The target is a protein-tyrosine-phosphatase from Tupanvirus.

Target sequence: MDLITKIKPGLFLGSAKHITNSSELDKLNINVIINCCDEIEHELSMKYVIEHFPINDDGLDNSFVKYMDQAVDKINYYLSQNLNVFVHCVQGISRSAAIIIYYLMRYEKVSFNKAYYRLVISRPCILPNITFVKELKKKDIYANSDSDEFFKNKFSDLQI

Starting minibinder sequence: MSPLEDVLERILRARQQEVRDARRAAARGGEEGRRELRRAKRRLKNQLQIYAYVFGDFDPDDIDFEAYFDQ

Structure prediction before any mutation:
Amino acid sequence: MDLITKIKPGLFLGSAKHITNSSELDKLNINVIINCCDEIEHELSMKYVIEHFPINDDGLDNSFVKYMDQAVDKINYYLSQNLNVFVHCVQGISRSAAIIIYYLMRYEKVSFNKAYYRLVISRPCILPNITFVKELKKKDIYANSDSDEFFKNKFSDLQI
Amino acid sequence: MSPLEDVLERILRARQQEVRDARRAAARGGEEGRRELRRAKRRLKNQLQIYAYVFGDFDPDDIDFEAYFDQ
Repeated sequence: MDLITKIKPGLFLGSAKHITNSSELDKLNINVIINCCDEIEHELSMKYVIEHFPINDDGLDNSFVKYMDQAVDKINYYLSQNLNVFVHCVQGISRSAAIIIYYLMRYEKVSFNKAYYRLVISRPCILPNITFVKELKKKDIYANSDSDEFFKNKFSDLQI
Repeated sequence: MSPLEDVLERILRARQQEVRDARRAAARGGEEGRRELRRAKRRLKNQLQIYAYVFGDFDPDDIDFEAYFDQ
């Protein structure tokens, strides 16, 4: 089941399927598309402002680092203009999820842990590539938020 | 158990089930079955690495992933 996830008022996360069948975007009054994948390029549109940040999902190049700041700054800019923003990659699982997590960290000033928790509750399918997660952890200036105690005991042996 | 903890547990169990299912498919033979098993293992590995970062400063490279593949 590939649904559009509402992150907060005006900000949505989904897949490329929602672009090819845009009826749900119309129902949500989407104004801006943030395309986070390098496999898909959208034609010019009279209906949407399209921002393209072509990120490679295998994590072997610097495309995530190259575009991550620009992408979240544009998301914040359009939200500040009271526009509805749809963020996607191919499946809405890795690249765009990582961008949404970074947006939450930078503009809602939460730790990586809190941003991940908020997103995974609403979109359980997310699985950002570990190389993106490593880059996000480098920018986790709010990391003093409490760790979730549930998994500390469950994963205490991971460093054996 | 909080709703967040329950979601995280269910996700991990789902990744483990994907490996078990893919292992059965790979046992029947064929390139598609083997490819599916490699994909399922990579997804479980990635999930565990994220959890290592979420729940502590564990080095994800120290995780014994084989211990989790058969659960």

All structures and binding effects described here are predicted by computation, not measured in the laboratory.

## Mutant 1

The binder takes glutamine in place of Glu5, threonine in place of Gln47 and phenylalanine in place of Tyr53. On the target, Glu5 rests on Phe150 near the like-charged Asp148, Gln47 hydrogen-bonds to Tyr116 and touches Leu127, and Tyr53 covers Ile130, Val133, Lys134 and Lys137. Together the mutations are predicted to be inconsequential, so the starting design remains the baseline. The pose shifts and Gln5 and Thr47 make little contact, but Phe53 keeps tyrosine's partners.

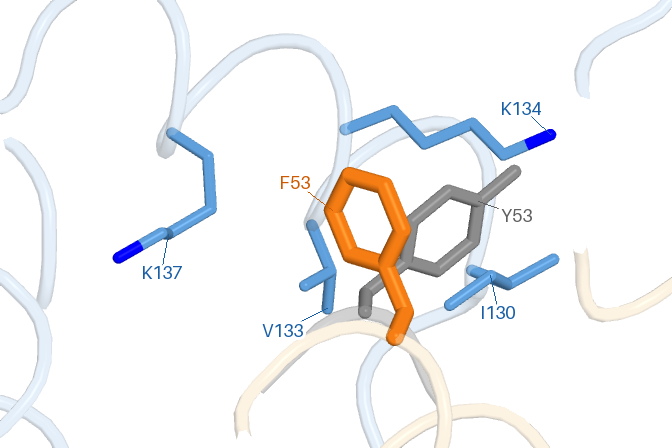
Phenylalanine (orange) in place of Tyr53 (gray, with the old binder overlaid on the new pose), beside target Ile130, Val133, Lys134 and Lys137 (blue). Each close-up shows one of several predicted models, with close polar atoms joined by dashes; some don't hold up in repeat predictions, and the text doesn't count them.

## Mutant 2

Arginine stands in place of Glu9, and glutamate in place of both Gln49 and Phe58. The originals respectively form a salt bridge with target Lys154, touch Ile130, and lie against Phe155, Ser156 and Gln159. Predicted binding is about as strong as the unchanged baseline's. Glu49 retains target Ile130 and Arg9 finds Leu158, while Glu58 loses most contact. New packing elsewhere may compensate.

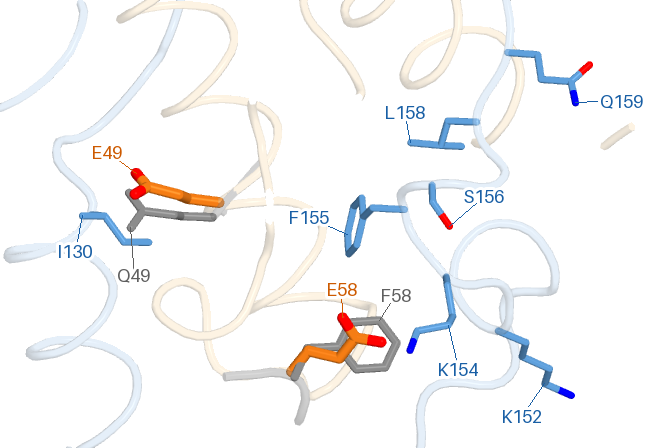
Glutamate in place of Phe58 and Gln49, with target Ile130, Lys154 and Phe155.

## Mutant 3

Helix 2 receives phenylalanine in place of Leu48, which leans on target Phe155. The mutant's modelled binding underperforms the baseline. The ring keeps that partner and adds Leu158, so the contacts leave the decline unexplained.

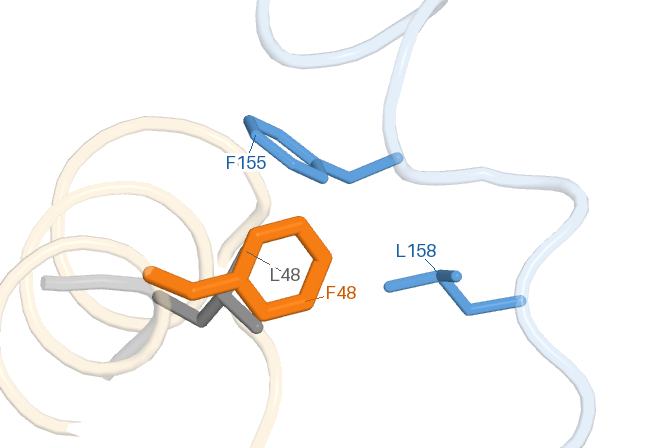
Phenylalanine in place of Leu48, beside target Phe155 and Leu158.

## Mutant 4

This mutant has histidine in place of Leu8, isoleucine in place of Val54 and glutamate in place of Tyr68. Leu8 meets target Tyr117 and Phe151, Val54 meets Tyr116 and Tyr117 and hydrogen-bonds through its backbone to Asn113, and Tyr68 meets Leu158. The predicted effect is detrimental. His8 keeps its partners and adds target Tyr116, but brings polarity into an aromatic patch. Ile54 loses the hydrogen bond and Glu68 has no lasting contact, so any of the mutations could contribute.

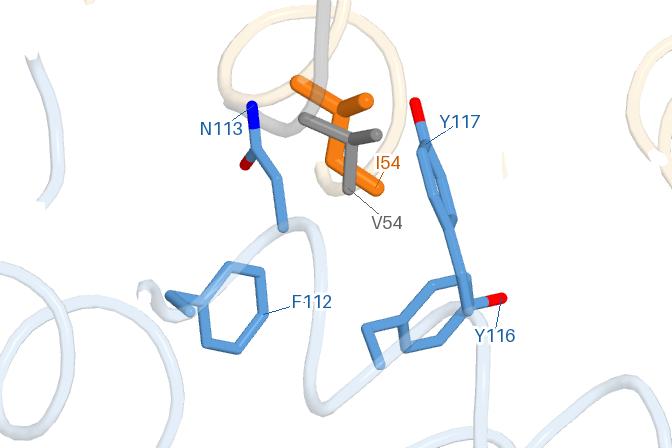
Isoleucine in place of Val54, with target Phe112, Asn113, Tyr116 and Tyr117.

## Mutant 5

Phenylalanine goes in place of Leu4, which contacts target Tyr117 and Ile121, and tryptophan in place of Gln47, the partner of target Tyr116 and Leu127. Computed binding is far weaker than the baseline's. The binder can no longer be placed reliably, perhaps because one or both rings are too bulky.

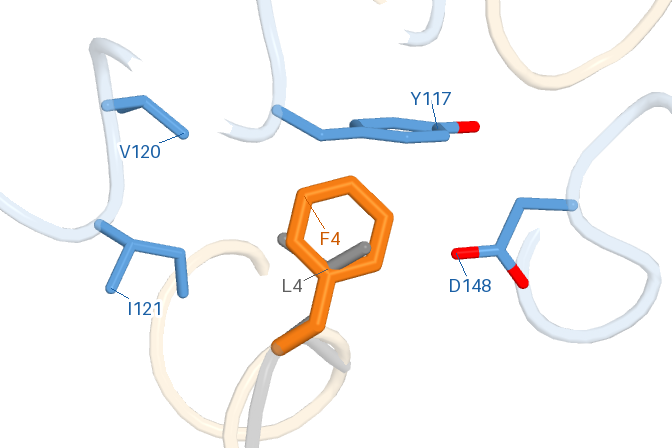
Phenylalanine in place of Leu4, overlaid on the earlier pose near target Tyr117 and Ile121.

## Mutant 6

Helix 1 carries tyrosine in place of Arg15, which only grazes target Cys125, Ile126 and Leu127. Predicted binding falls far short of the baseline, and no dependable pose emerges. Such faint contacts hardly explain the loss, though a rigid ring may fit this loop less well than flexible arginine.

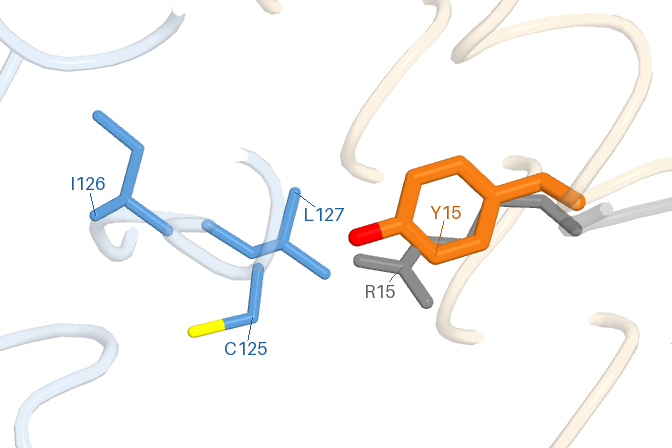
Tyrosine in place of Arg15, near target Cys125, Ile126 and Leu127.

## Mutant 7

The mutations are alanine in place of Val7, phenylalanine in place of Leu8 and threonine in place of Leu48. The originals respectively brush target Val120, rest on Tyr117 and Phe151, and rest on Phe155. The predicted effect is severely detrimental, leaving the pose uncertain. Resizing several hydrophobic side chains may spoil the fit, but none can be blamed individually.

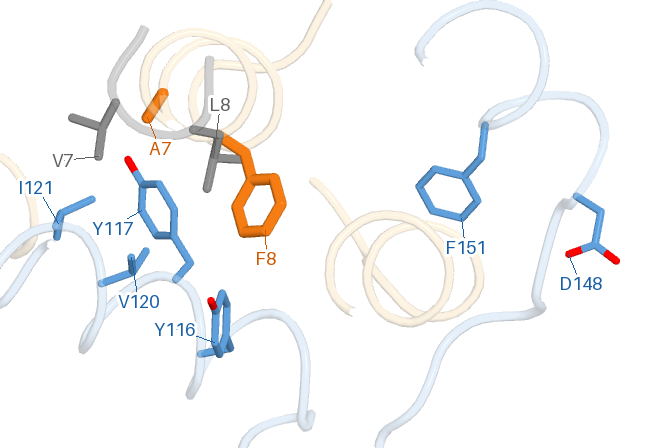
Phenylalanine in place of Leu8 and alanine in place of Val7, near target Tyr117, Val120 and Phe151.

## Mutant 8

A binder loop takes glutamate in place of Asp62, which scarcely reaches target Leu158. Predicted binding is stronger, and this mutant becomes the baseline. Glu62 itself only skims target Gln159, so the benefit is probably indirect: binder Leu12, Ala52 and Phe55 gain packing on target Lys154, Phe155 and Asn113, respectively.

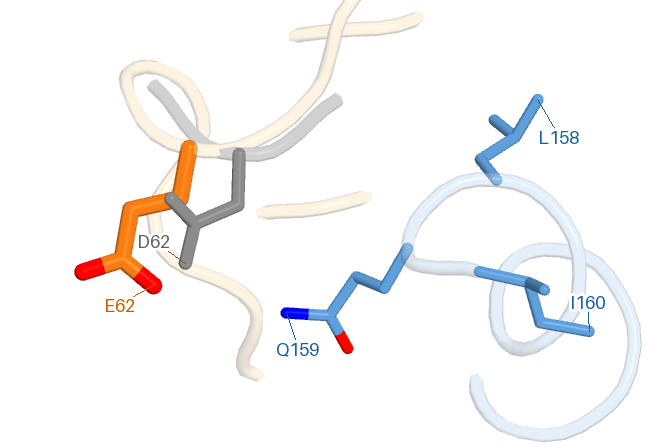
Glutamate in place of Asp62, near target Leu158, Gln159 and Ile160.

## Mutant 9

Helix 2 has phenylalanine in place of Arg43, which lies on target Leu127. Modelled binding underperforms the baseline. The ring preserves that contact, but binder Glu9 and Leu12 lose target Lys154, and binder Leu48 loses Phe155, suggesting a cost paid elsewhere in the interface.

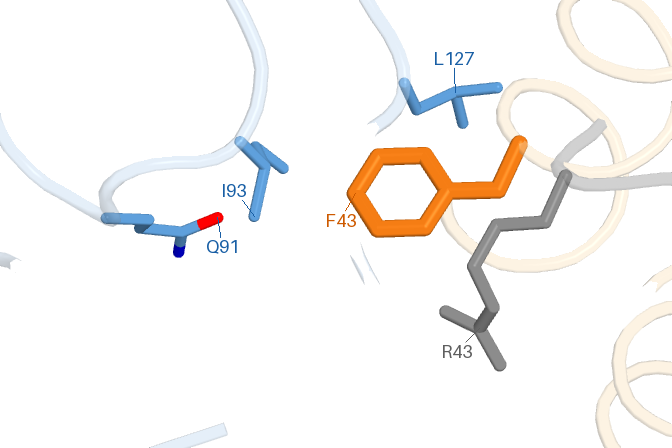
Phenylalanine in place of Arg43, with target Gln91, Ile93 and Leu127.

## Mutant 10

Phenylalanine stands in place of Ile63, a loop residue touching target Leu158. The prediction is that this is detrimental. The ring moves to target Phe155, while binder Met1, Leu8 and Leu12 lose contacts, so the extra bulk may unseat helix 1.

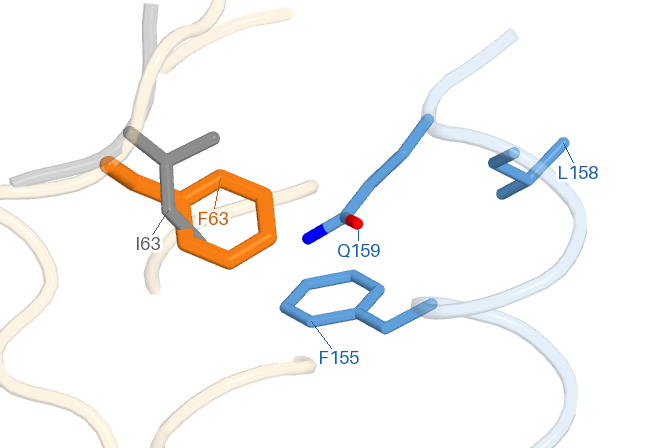
Phenylalanine in place of Ile63, beside target Phe155 and Leu158.

## Mutant 11

Helix 2 receives asparagine in place of Arg43 and leucine in place of Val54, which in this baseline touch target Leu127 and Phe112, respectively. Predicted binding is stronger, and both mutations enter the baseline. Asn43 keeps its partner, while Leu54 spans target Phe112, Asn113 and Tyr116, with a backbone hydrogen bond to Asn113. The pose shifts, bringing binder Leu4 onto target Phe150 and Phe151. Leucine's reach and preference for helices may help, although neither mutation is tested alone.

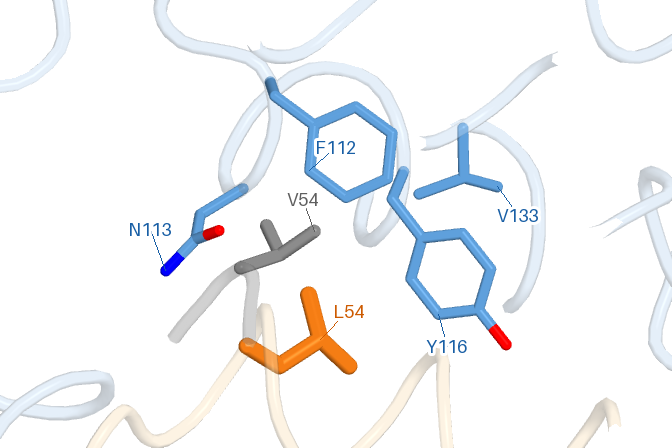
Leucine in place of Val54, with target Phe112, Asn113 and Tyr116.

## Mutant 12

Phenylalanine returns, now alone, in place of Tyr53, which covers target Ile130, Val133, Lys134 and Lys137. Computed binding parallels the baseline, which keeps tyrosine. Every partner is retained, suggesting that the ring does the packing and the hydroxyl is dispensable.

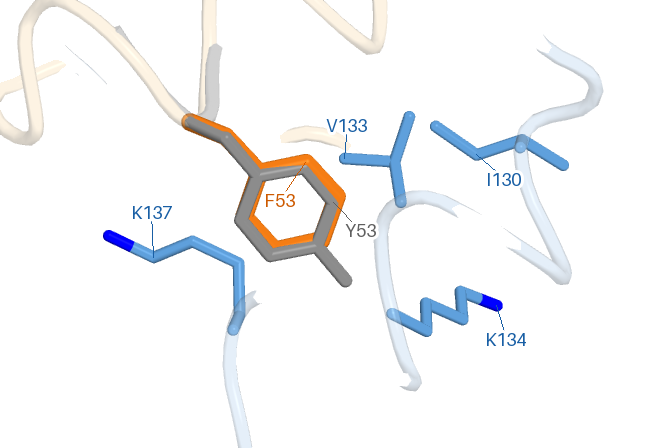
Phenylalanine in place of Tyr53, against target Ile130, Val133, Lys134 and Lys137.

## Mutant 13

Helix 1 takes valine in place of Ile11, which sits on target Pro124. The predicted effect is inconsequential, and isoleucine stays. The shorter side chain just brushes target Val120 and Pro124, but binder Val7 gains packing on Val120, possibly offsetting the loss.

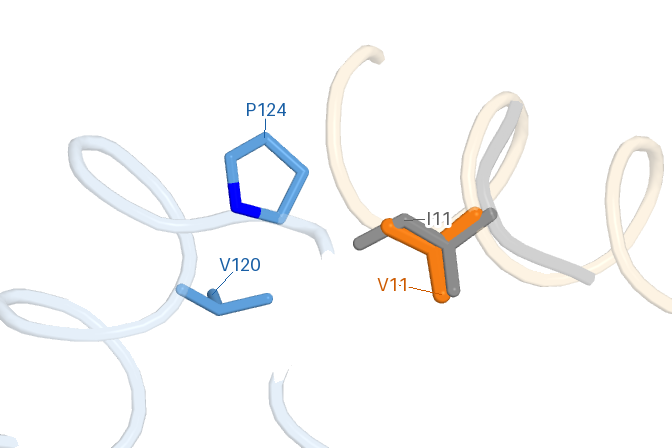
Valine in place of Ile11, near target Val120 and Pro124.

## Mutant 14

This mutant has lysine in place of Glu5, which now hydrogen-bonds to target Asn153 near Asp157, and tryptophan in place of Gln49, which touches target Ile130. Modelled binding is weaker than the baseline's. Lys5 forms a salt bridge with target Asp148 and Trp49 adds Lys134, but the pose shifts. Binder Leu4 leaves target Phe150 and Phe151 and binder Val7 leaves Ile121, losses that may outweigh the gains.

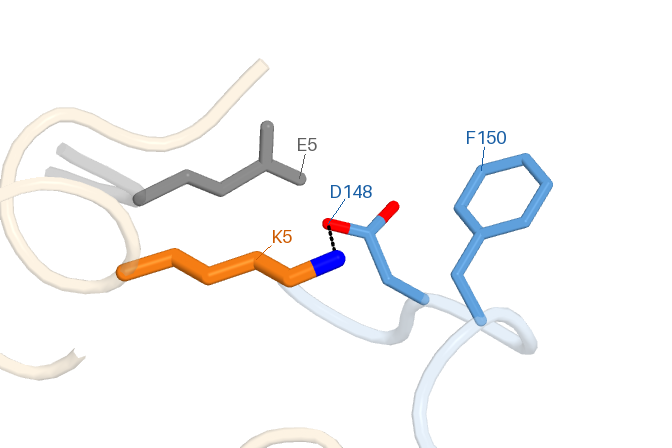
Lysine in place of Glu5, with the old binder overlaid on the new pose, near target Asp148 and Phe150.

## Mutant 15

Helix 1 carries isoleucine in place of Leu4, glutamine in place of Glu9 and arginine in place of Leu12. Leu4 touches target Tyr117, Phe150 and Phe151, Glu9 lies along Leu158 to Ile160 and hydrogen-bonds to the Gln159 backbone, and Leu12 touches Phe155 and Ile160. Predicted binding outperforms the baseline, and all three mutations are carried forward. Ile4 keeps leucine's partners and Gln9 keeps the hydrogen bond. Arg12 now bonds to the backbone of target Ile160, and binder Glu5 to that of Gln159. Together they plausibly secure the target's tail.

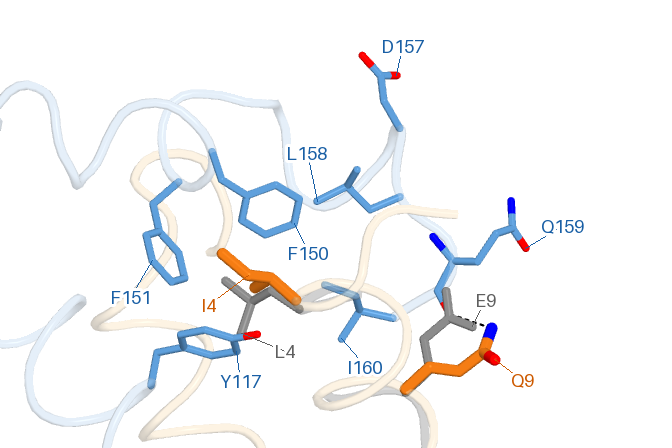
Isoleucine in place of Leu4 and glutamine in place of Glu9, with target Tyr117, Phe150, Phe151 and Gln159.

## Mutant 16

Helix 3 has glutamate alone in place of Tyr68, which now makes only slight contact with target Phe155. The predicted effect is detrimental. Glu68 finds no steady partner, and binder Glu5 loses target Phe150, Gln159 and Ile160, so the tyrosine may support the interface indirectly.

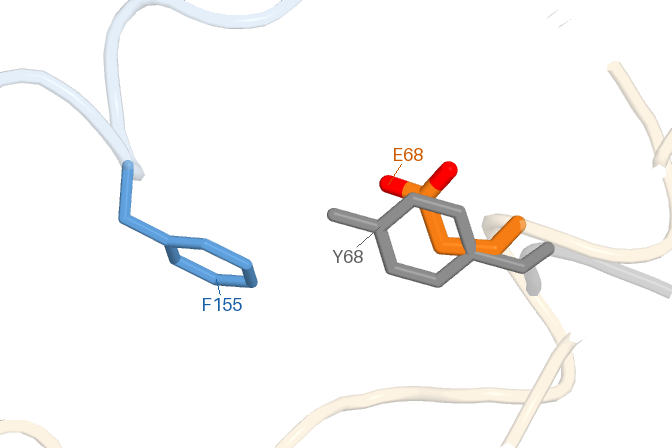
Glutamate in place of Tyr68, near target Phe155.

## Mutant 17

Glutamine goes in place of Glu5, which now rests on target Phe150, Leu158 and Ile160 and hydrogen-bonds to the Gln159 backbone. Predicted binding is weaker than the baseline's. Gln5 retains only glancing contacts, and binder Ile4, Val7 and Leu8 each lose some packing. Mutant 1 tolerates this mutation alongside others, so glutamate probably matters more once it engages the tail.

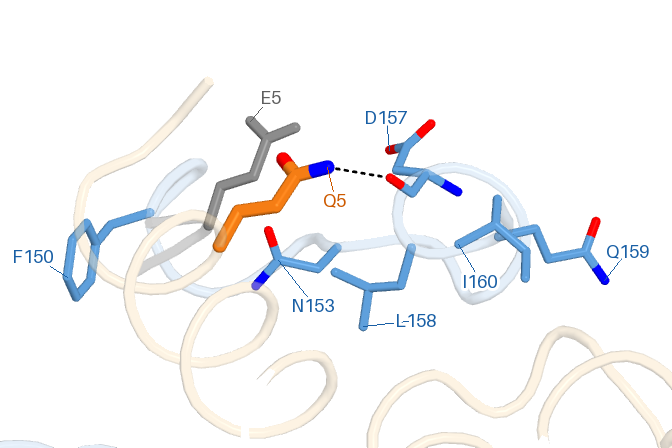
Glutamine in place of Glu5, near target Phe150, Leu158, Gln159 and Ile160.

## What the predictions favor

The best design is mutant 15, predicted to bind far better than the start, with a confidently modelled interface. It carries Ile4, Gln9, Arg12, Asn43, Leu54 and Glu62.

Final sequence: MSPIEDVLQRIRRARQQEVRDARRAAARGGEEGRRELRRAKRNLKNQLQIYAYLFGDFDPDEIDFEAYFDQ

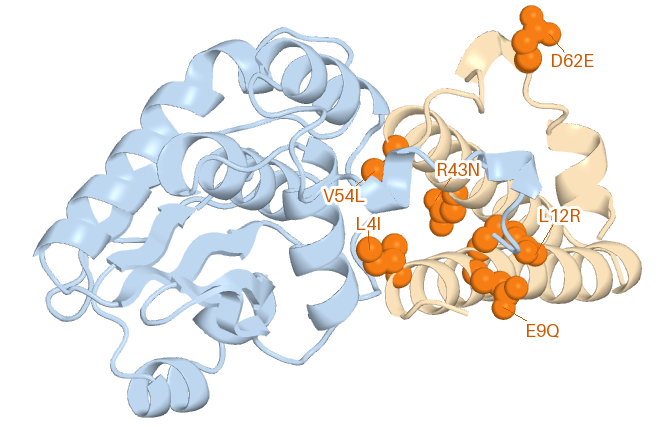
The final complex, with the target pale blue, the binder pale orange and side chains differing from the start as orange spheres.

On helix 1, the predictions favor medium-sized aliphatic side chains at positions 4, 7, 8 and 11, against target Tyr117, Val120, Ile121, Phe150, Phe151 and Ile160. Beside them, polar Glu5, Gln9 and Arg12 hydrogen-bond to the backbone of the target's tail.

On helix 2, Asn43, Asn46 and Gln47 meet the target's loop around Leu127, and Ile50 and Leu54 supply hydrophobic packing around target Tyr116. Position 53 accepts either tyrosine or phenylalanine over target Ile130 and Val133. Aromatic Tyr51, Phe55 and Phe58 gather around target Phe155, and the adjoining binder loop favors glutamate over aspartate at 62.

The predictions discourage new aromatic rings at binder positions 15, 43, 48 and 63 and, less conclusively because other mutations accompany them, at 4, 8, 47 and 49. They also favor keeping Tyr68 and, once the tail is engaged, Glu5. Added contacts at a mutated residue appear to offer little if the rest of the binder loses its seat.